# Designing a minibinder against a GNAT family acetyltransferase

Target, an Actinomycetota acetyltransferase (GNAT) family protein, possibly a single domain: MRIRAVRESELELLQEIERAAGQAFRDIGMPEIAEDPPLPVSVLDGYRRAGRAWVADLDGPAGYVITDVVDGHPHVEQVSVHPRAARRGVGRALIGHLAAPVLTLTTFAEVPWNAPYYRRLGFVELADAELTPALREIREREAEHGLDRWPRICMRRCL

Starting binder, 82 residues: MTRRERLAALLDRFFDRIPLLPAGRSPENEARLEALTAEFRRALRERFGSGPDDDPDVAAVFDAFLKLLDDWASSGERRRRV

The two are predicted to dock like this:
């Protein structure tokens, strides 16, 4: 398995991975999340052009990660693994590739493949008082768009 | 290079700058989005001698830029996290 930059020709495949990975949310009563559309190709291409989009190549793209820059550090915008590649360490490899001293993300607190998974990768939950203005802004936007119907948290990993 | 190729190349250069901006529509970011748009409009006029209102090839490229910018800015409004 190799982690590499995504190719321009693979951007629609990232959308397919996202749609496939999202279906698990139906099984836990969150069909609204399963039905969220993937990012447009133009936006994914923006991440590619900026050097902030990677794939796990396992006989072709099997998962991807994209990052924003928040407080000068990478913030995981999305990481998704195709169900056909589940439980093969793909998510761990993608996040490990970022190799940053500080990583942040926001995620659902109680979804088994979200906060509990990231906790096993060394992420810890940030208390409200620990949120920087930029991280607080992200959380506020998520709440405005209805994501806080389900408990959400911000997490950080320091190496 | 043809005129259309030169227009596409200018669009491509500005597209490289879009993802350097935050994804979202905060008032601060809206000002940045507007500034980049104004800069692109000026570059089109300076390099091609015409603007979107009076040249359909320039209009098409300007509209493509606005679509890319809108896609990027809108991506920060709602997003599922894994």
């Amino acid at each position: 398995m190799r982690i590499r930059a995504v190719r321009e020709s693979e951007l629609e495949l990232l959308q397919e991975i996202e749609r496939a990975a999202g279906q698990a949310f139906r099984d836990i009563g969150m069909p609204e999340i399963a039905e969220d559309p993937p990012l447009p190709v133009s936006v994914l291409d923006g991440y590619r052009r900026a050097g902030r989009a990677w794939v796990a190549d396992l006989d072709g793209p099997a998962g991807y990660v994209i990052t924003d820059v928040v407080d000068g550090h990478p913030h995981v915008e999305q990481v998704s693994v195709h169900p056909r590649a589940a439980r093969r360490g793909v998510g761990r490899a993608l996040i490990g590739h970022l190799a940053a001293p500080v990583l942040t993300l926001t995620t659902f607190a109680e979804v088994p493949w979200n906060a509990p998974y990231y906790r096993r990768l060394g992420f810890v939950e940030l208390a409200d008082a620990e949120l920087t203005p930029a991280l607080r802004e992200i959380r506020e936007r998520e709440a405005e768009h209805g994501l806080d119907r389900w408990p959400r948290i911000c997490m950080r990993r320091c190496l | 290079m043809t005129r259309r190729e030169r227009l596409a190349a200018l669009l491509d250069r500005f597209f490289d700058r879009i993802p350097l901006l935050p994804a979202g529509r905060s008032p601060e970011n809206e000002a940045r989005l507007e500034a980049l748009t104004a800069e692109f409009r000026r570059a089109l006029r300076e390099r091609f001698g015409s603007g979107p209102d009076d040249d359909p090839d320039v209009a098409a490229v300007f509209d493509a830029f606005l679509k890319l910018l809108d896609d990027w800015a809108s991506s920060g409004e709602r997003r599922r996290r894994v």

The site has two parts. A target helix carrying Ser42, Val43, Asp45, Gly46, Tyr47, Arg49 and Ala50 meets the binder's first and third helices. The binder's arginine-rich tail reaches a region containing target Glu18, Asp36, Glu77, Gln78 and Tyr118.

Every structure and outcome here is computed, not measured. Each candidate makes substitutions in the incumbent, the best design so far, and is compared with it.

## Candidate 1

Changing tryptophan 72 to tyrosine brings a large predicted loss in target engagement. In the third helix, Trp72 lies against target Val43, Gly46 and Tyr47, whereas tyrosine keeps only Val43. The binder shifts, and its Asp16 trades target Arg49 for Arg52. The broad indole probably covers the flat surface at glycine better than a single ring can.

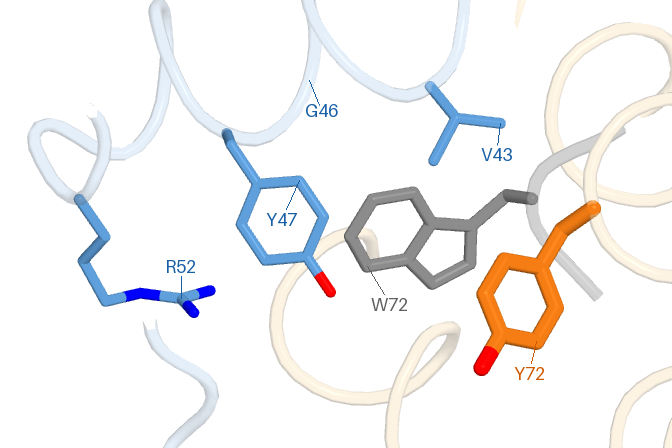
Tryptophan 72 to tyrosine near target Val43, Gly46 and Tyr47, with the old side chain gray, the new one orange and the target blue. These views use one predicted model apiece and draw its polar contacts as dashes; a bond that most other predictions lack is treated as absent in the text.

## Candidate 2

The phenylalanine 15 to lysine variant is predicted to bind better and becomes the incumbent. In the first helix, Phe15 touches target Asp45, Gly46 and Arg49; lysine keeps only Arg49, despite their like charges. Binder Asp12 gains a backbone hydrogen bond with Arg49, while binder Arg78 leaves target His145. The new bond may help, but these contacts do not fully explain the gain.

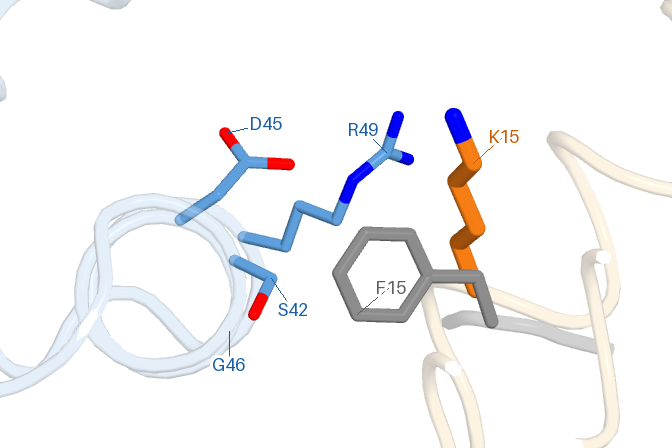
Phenylalanine 15 to lysine beside target Asp45, Gly46 and Arg49.

## Candidate 3

Once aspartate 12 is changed to glutamate, the modelled interaction is about the same, and the incumbent stays. The longer acid keeps the salt bridge to target Arg49 but loses the backbone hydrogen bond, suggesting that charge matters more than length here.

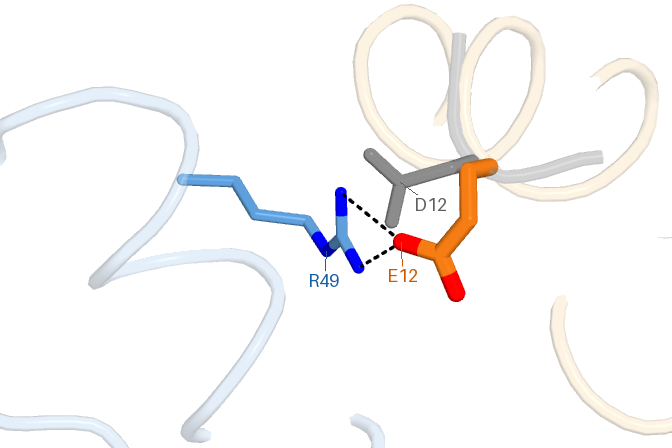
Aspartate 12 to glutamate beside target Arg49.

## Candidate 4

Changing aspartate 71 to arginine and arginine 81 to valine gives a large predicted loss, with no reliable placement of the binder. In the incumbent, Asp71 hydrogen-bonds to target Ser42, while Arg81 only grazes Gln78 and its surroundings. Replacing the hydrogen-bond acceptor with a bulky cation may be costly, but neither substitution is isolated.

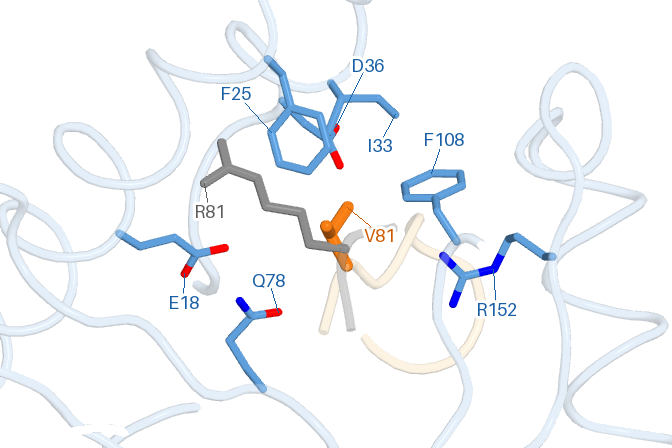
Arginine 81 to valine, with target Gln78, Phe108 and Arg152.

## Candidate 5

With serine 26 to histidine and arginine 80 to methionine, the variant is a much worse predicted binder. In a binder loop, histidine rests on target Glu137, which serine only brushes. Met80 keeps target Asp36 and adds a backbone hydrogen bond there, but loses Ile33. Removing a positive charge near an acid could hurt, although histidine may share responsibility.

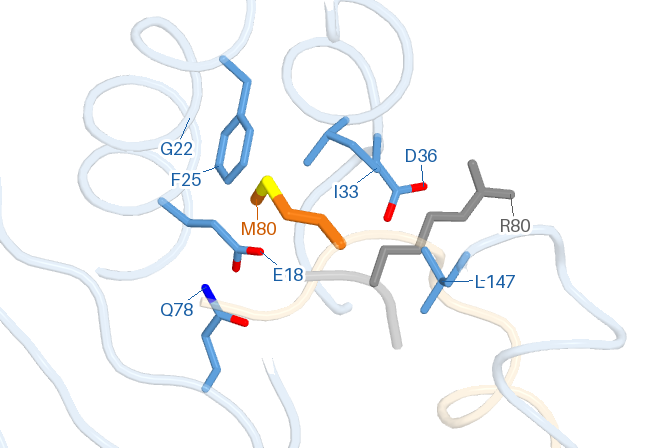
Arginine 80 to methionine near target Glu18, Ile33 and Asp36.

## Candidate 6

Once lysine 15 becomes arginine and valine 82 becomes serine, the modelled interaction weakens. Arg15 gains a salt bridge to target Asp45 but remains near the positive Arg49, and binder Asp12 loses its backbone bond there. Ser82 gives up valine's packing against target Gln78. New tail contacts with target Glu77 and Gln78 apparently do not compensate.

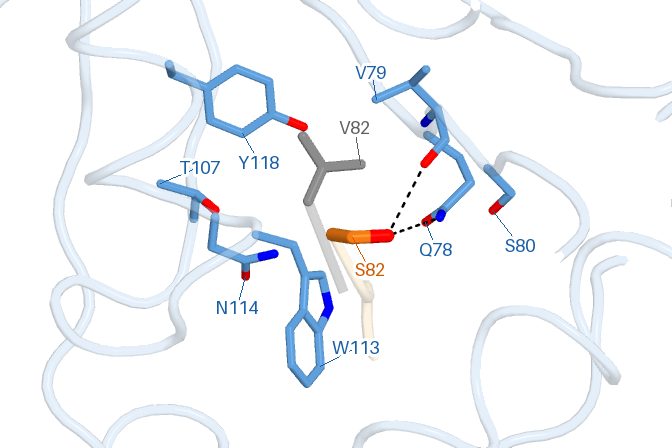
Valine 82 to serine near target Gln78, Asn114 and Tyr118.

## Candidate 7

The predicted outcome of proline 19 to alanine with arginine 81 to glutamine is a large loss. Pro19 sits against target Gly46 and Ala50, with a backbone hydrogen bond involving Arg52; alanine retains only Gly46. Gln81 engages more closely than arginine, hydrogen-bonding with target Val76, Gln78 and Asn114 and touching Tyr118, but binder Val82 leaves Gln78. The lost proline contacts may outweigh these additions.

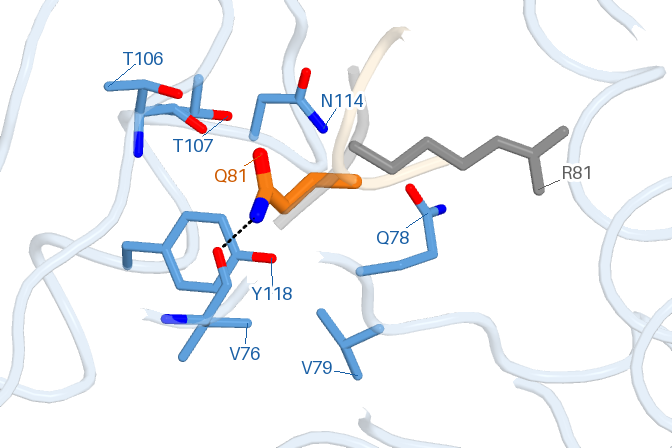
Arginine 81 to glutamine near target Val76, Gln78, Asn114 and Tyr118, with the old binder laid onto the new pose.

## Candidate 8

The variant combining lysine 15 to arginine and proline 19 to arginine is predicted to bind far worse, and its position is uncertain. It replaces proline's compact ring at target Gly46 and Ala50 and puts two arginines near target Arg49 and Arg52. Crowding and repulsion are both plausible causes.

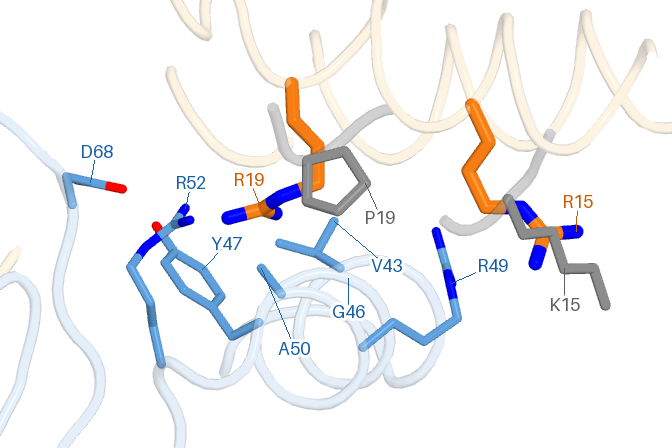
Proline 19 to arginine and lysine 15 to arginine near target Gly46, Arg49, Ala50 and Arg52.

## Candidate 9

Once aspartate 12 becomes glutamate and tryptophan 72 becomes tyrosine, the predicted interaction is severely undermined, leaving no dependable pose. Glu12 alone is neutral in candidate 3, so losing the indole over target Val43, Gly46 and Tyr47 is the likely cause, consistent with candidate 1.

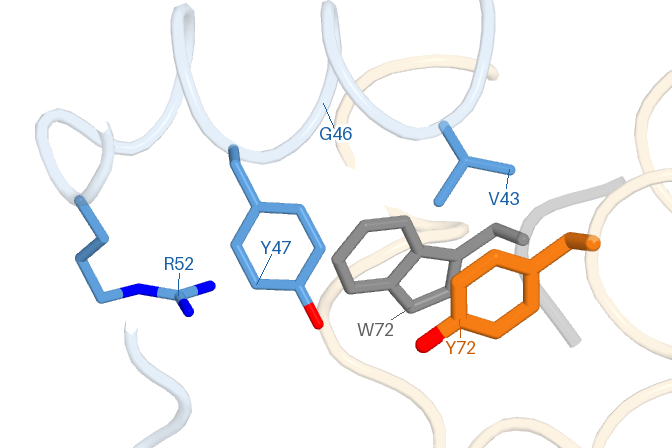
Tryptophan 72 to tyrosine near target Val43, Gly46, Tyr47 and Arg52.

## Candidate 10

Changing binder glutamate 77 to histidine and arginine 81 to phenylalanine lowers predicted engagement. Position 77, ending the third helix, exchanges target His145 for Ile138 and a backbone hydrogen bond with the target's own Glu77. Phe81 settles against target Val79, Thr106, Thr107 and Tyr118, while binder Asp12 loses its backbone bond with Arg49. The added packing leaves the decline largely unexplained.

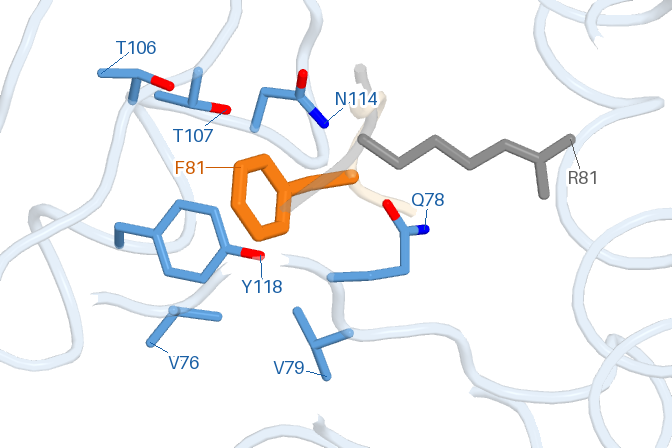
Arginine 81 to phenylalanine near target Val79, Thr106, Thr107 and Tyr118, with the old binder laid onto the new pose.

## Candidate 11

The variant with binder glutamate 77 to tyrosine and arginine 80 to glutamine is a weaker predicted binder. Tyr77 keeps target His145 and adds Arg141, but Gln80 loses Ile33 and Asp36. The pose moves: binder Arg79 takes over Ile33, and Val82 leaves target Gln78. As in candidate 5, removing the charge at 80 may contribute.

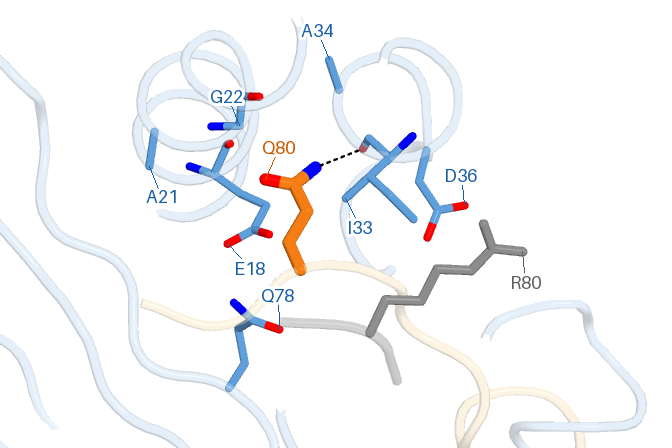
Arginine 80 to glutamine near target Ile33, Asp36 and Gln78, with the old binder laid onto the new pose.

## Candidate 12

Once proline 19 becomes alanine and binder glutamate 77 becomes valine, the modelled interaction is much weaker. Ala19 again loses target Ala50 and Arg52. Val77 still touches target His145, and binder Leu68 gains packing on Ser42. The repeated loss at 19 is suggestive, though removing the acid at 77 could also matter.

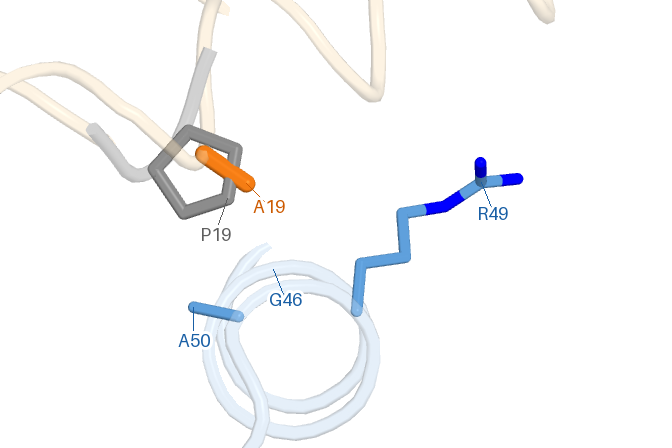
Proline 19 to alanine near target Gly46, Arg49 and Ala50.

## Candidate 13

Changing lysine 15 to isoleucine and proline 19 to glutamine causes a large predicted loss, and no trustworthy complex emerges. Branched isoleucine replaces the flexible chain against target Arg49, and polar glutamine replaces the ring against Gly46 and Ala50. Either could disturb how the first helix sits.

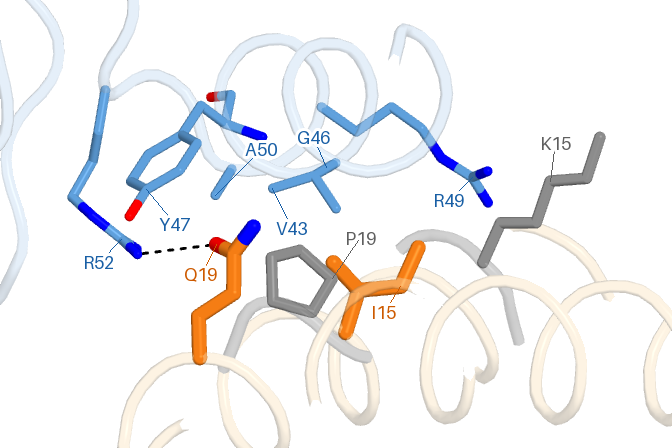
Proline 19 to glutamine and lysine 15 to isoleucine near target Gly46, Arg49 and Ala50.

## Candidate 14

With aspartate 12 to glutamate and leucine 68 to phenylalanine, the variant is a better predicted binder, and both substitutions enter the incumbent. Glu12 preserves the salt bridge and backbone bond with target Arg49. In the third helix, Phe68 rests on target Ser42, which leucine scarcely reaches. Since Glu12 alone is neutral, the larger ring probably supplies the gain.

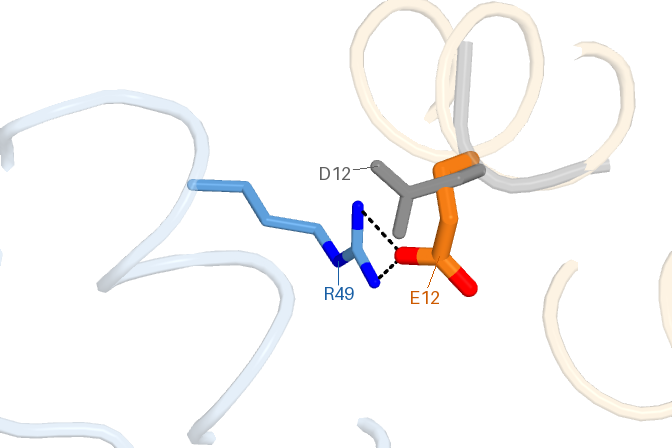
Aspartate 12 to glutamate next to target Arg49.

## Candidate 15

Once arginine 78 is changed to tryptophan, the predicted interaction weakens. This tail position moves from target Leu39 to Pro37. A flexible cation may suit this acidic neighbourhood better than a rigid ring, though no salt bridge is lost.

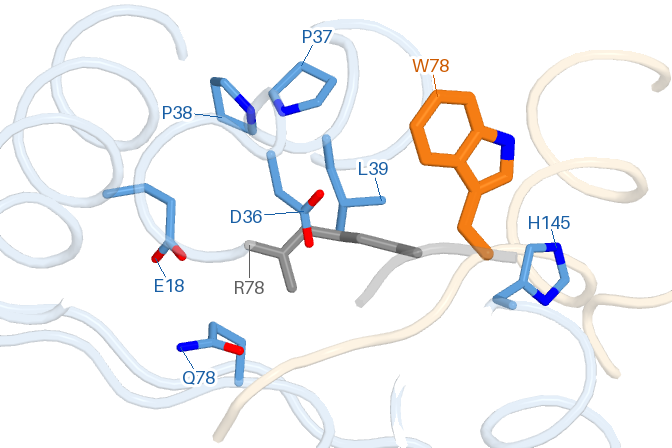
Arginine 78 to tryptophan near target Asp36, Pro37 and Leu39.

## Candidate 16

Returning phenylalanine 68 to leucine while changing binder glutamate 77 to valine produces a large predicted loss. Leu68 withdraws to a glancing contact with target Ser42, while Val77 sits closer against His145 than glutamate does. The reversal probably forfeits the gain of candidate 14, and the size of the drop suggests valine is also unfavorable.

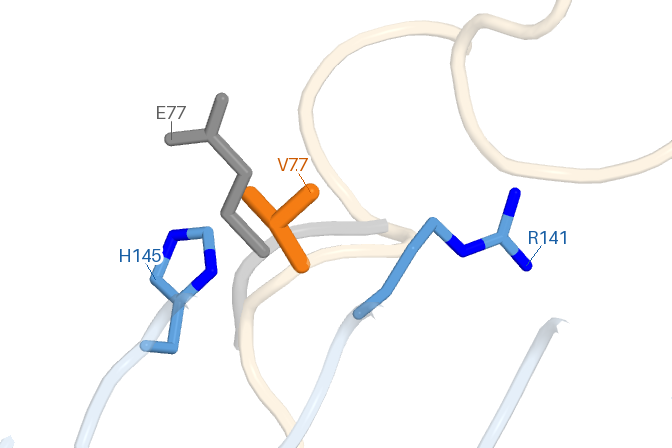
Binder glutamate 77 to valine near target Arg141 and His145.

## Candidate 17

The tryptophan 72 to methionine variant is predicted to bind far worse and cannot be placed with confidence. Methionine is hydrophobic but narrow. Together with the tyrosine results, this suggests that target Val43, Gly46 and Tyr47 need the indole's broad, rigid face.

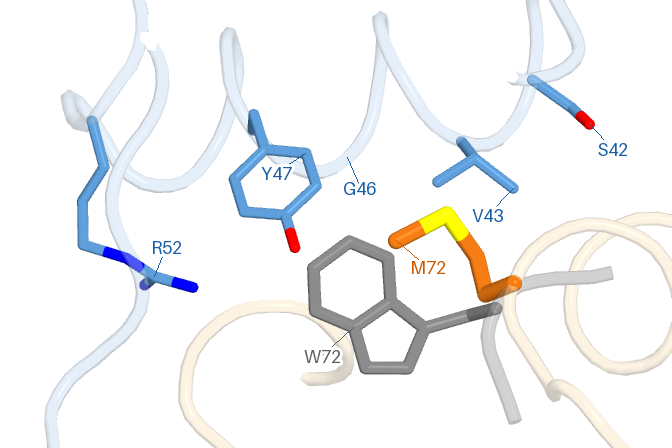
Tryptophan 72 to methionine near target Val43, Gly46 and Tyr47, with the variant laid onto the earlier design's pose.

## Candidate 18

Once phenylalanine 68 becomes methionine, the modelled interaction is weaker. Methionine only skims target Ser42, Gly46 and Arg49, giving up the ring's packing on Ser42. This single substitution supports a contribution from Phe68 itself.

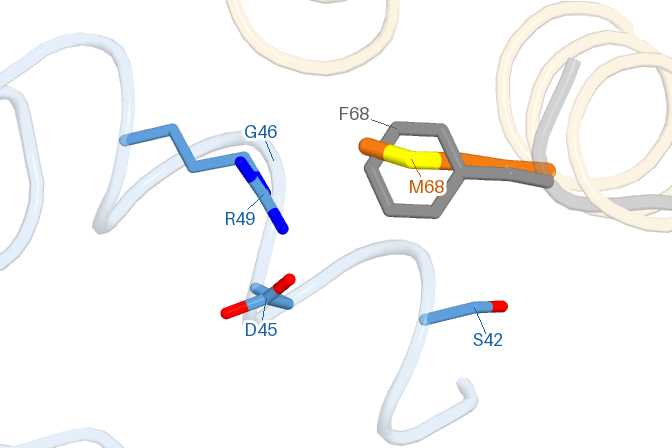
Phenylalanine 68 to methionine near target Ser42, Gly46 and Arg49.

## Final design

Candidate 14 is the best overall, carrying aspartate 12 to glutamate, phenylalanine 15 to lysine and leucine 68 to phenylalanine. It is predicted to bind better than the start, with a confidently modelled interface.

Final sequence: MTRRERLAALLERFKDRIPLLPAGRSPENEARLEALTAEFRRALRERFGSGPDDDPDVAAVFDAFLKFLDDWASSGERRRRV

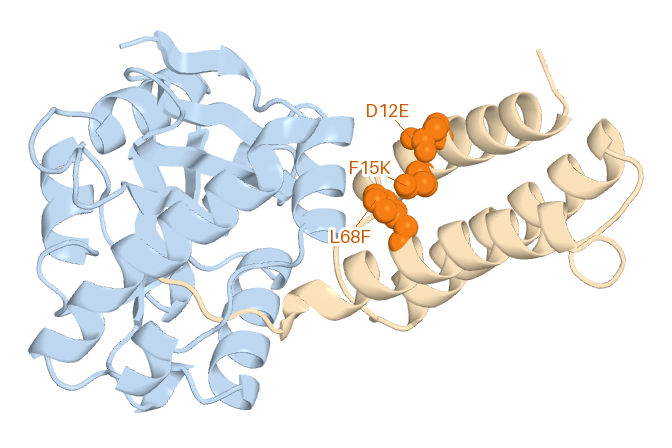
The final complex, with the target pale blue, the binder pale orange and side chains differing from the start as orange spheres.

## What the target wants

The predictions favor close coverage of the target helix from Ser42 to Ala50. Binder Trp72 over Val43, Gly46 and Tyr47 has the clearest support, and phenylalanine at 68 outperforms methionine, and apparently leucine, against Ser42. Proline at 19 and aspartate at 71 appear worth keeping, although they are only replaced alongside other substitutions.

Target Arg49 pairs with binder Asp16 and either acid at 12. Lysine at 15 is favored over phenylalanine, for reasons that remain unclear.

In the tail, the predictions favor keeping Arg78 and, less certainly, Arg80 and the preceding binder Glu77. Tail contacts vary between models, and no candidate that adds contacts by changing the tail improves predicted binding. The main things to avoid are smaller side chains at 68 or 72, replacing Pro19, and trading the tail's charges for hydrophobic residues.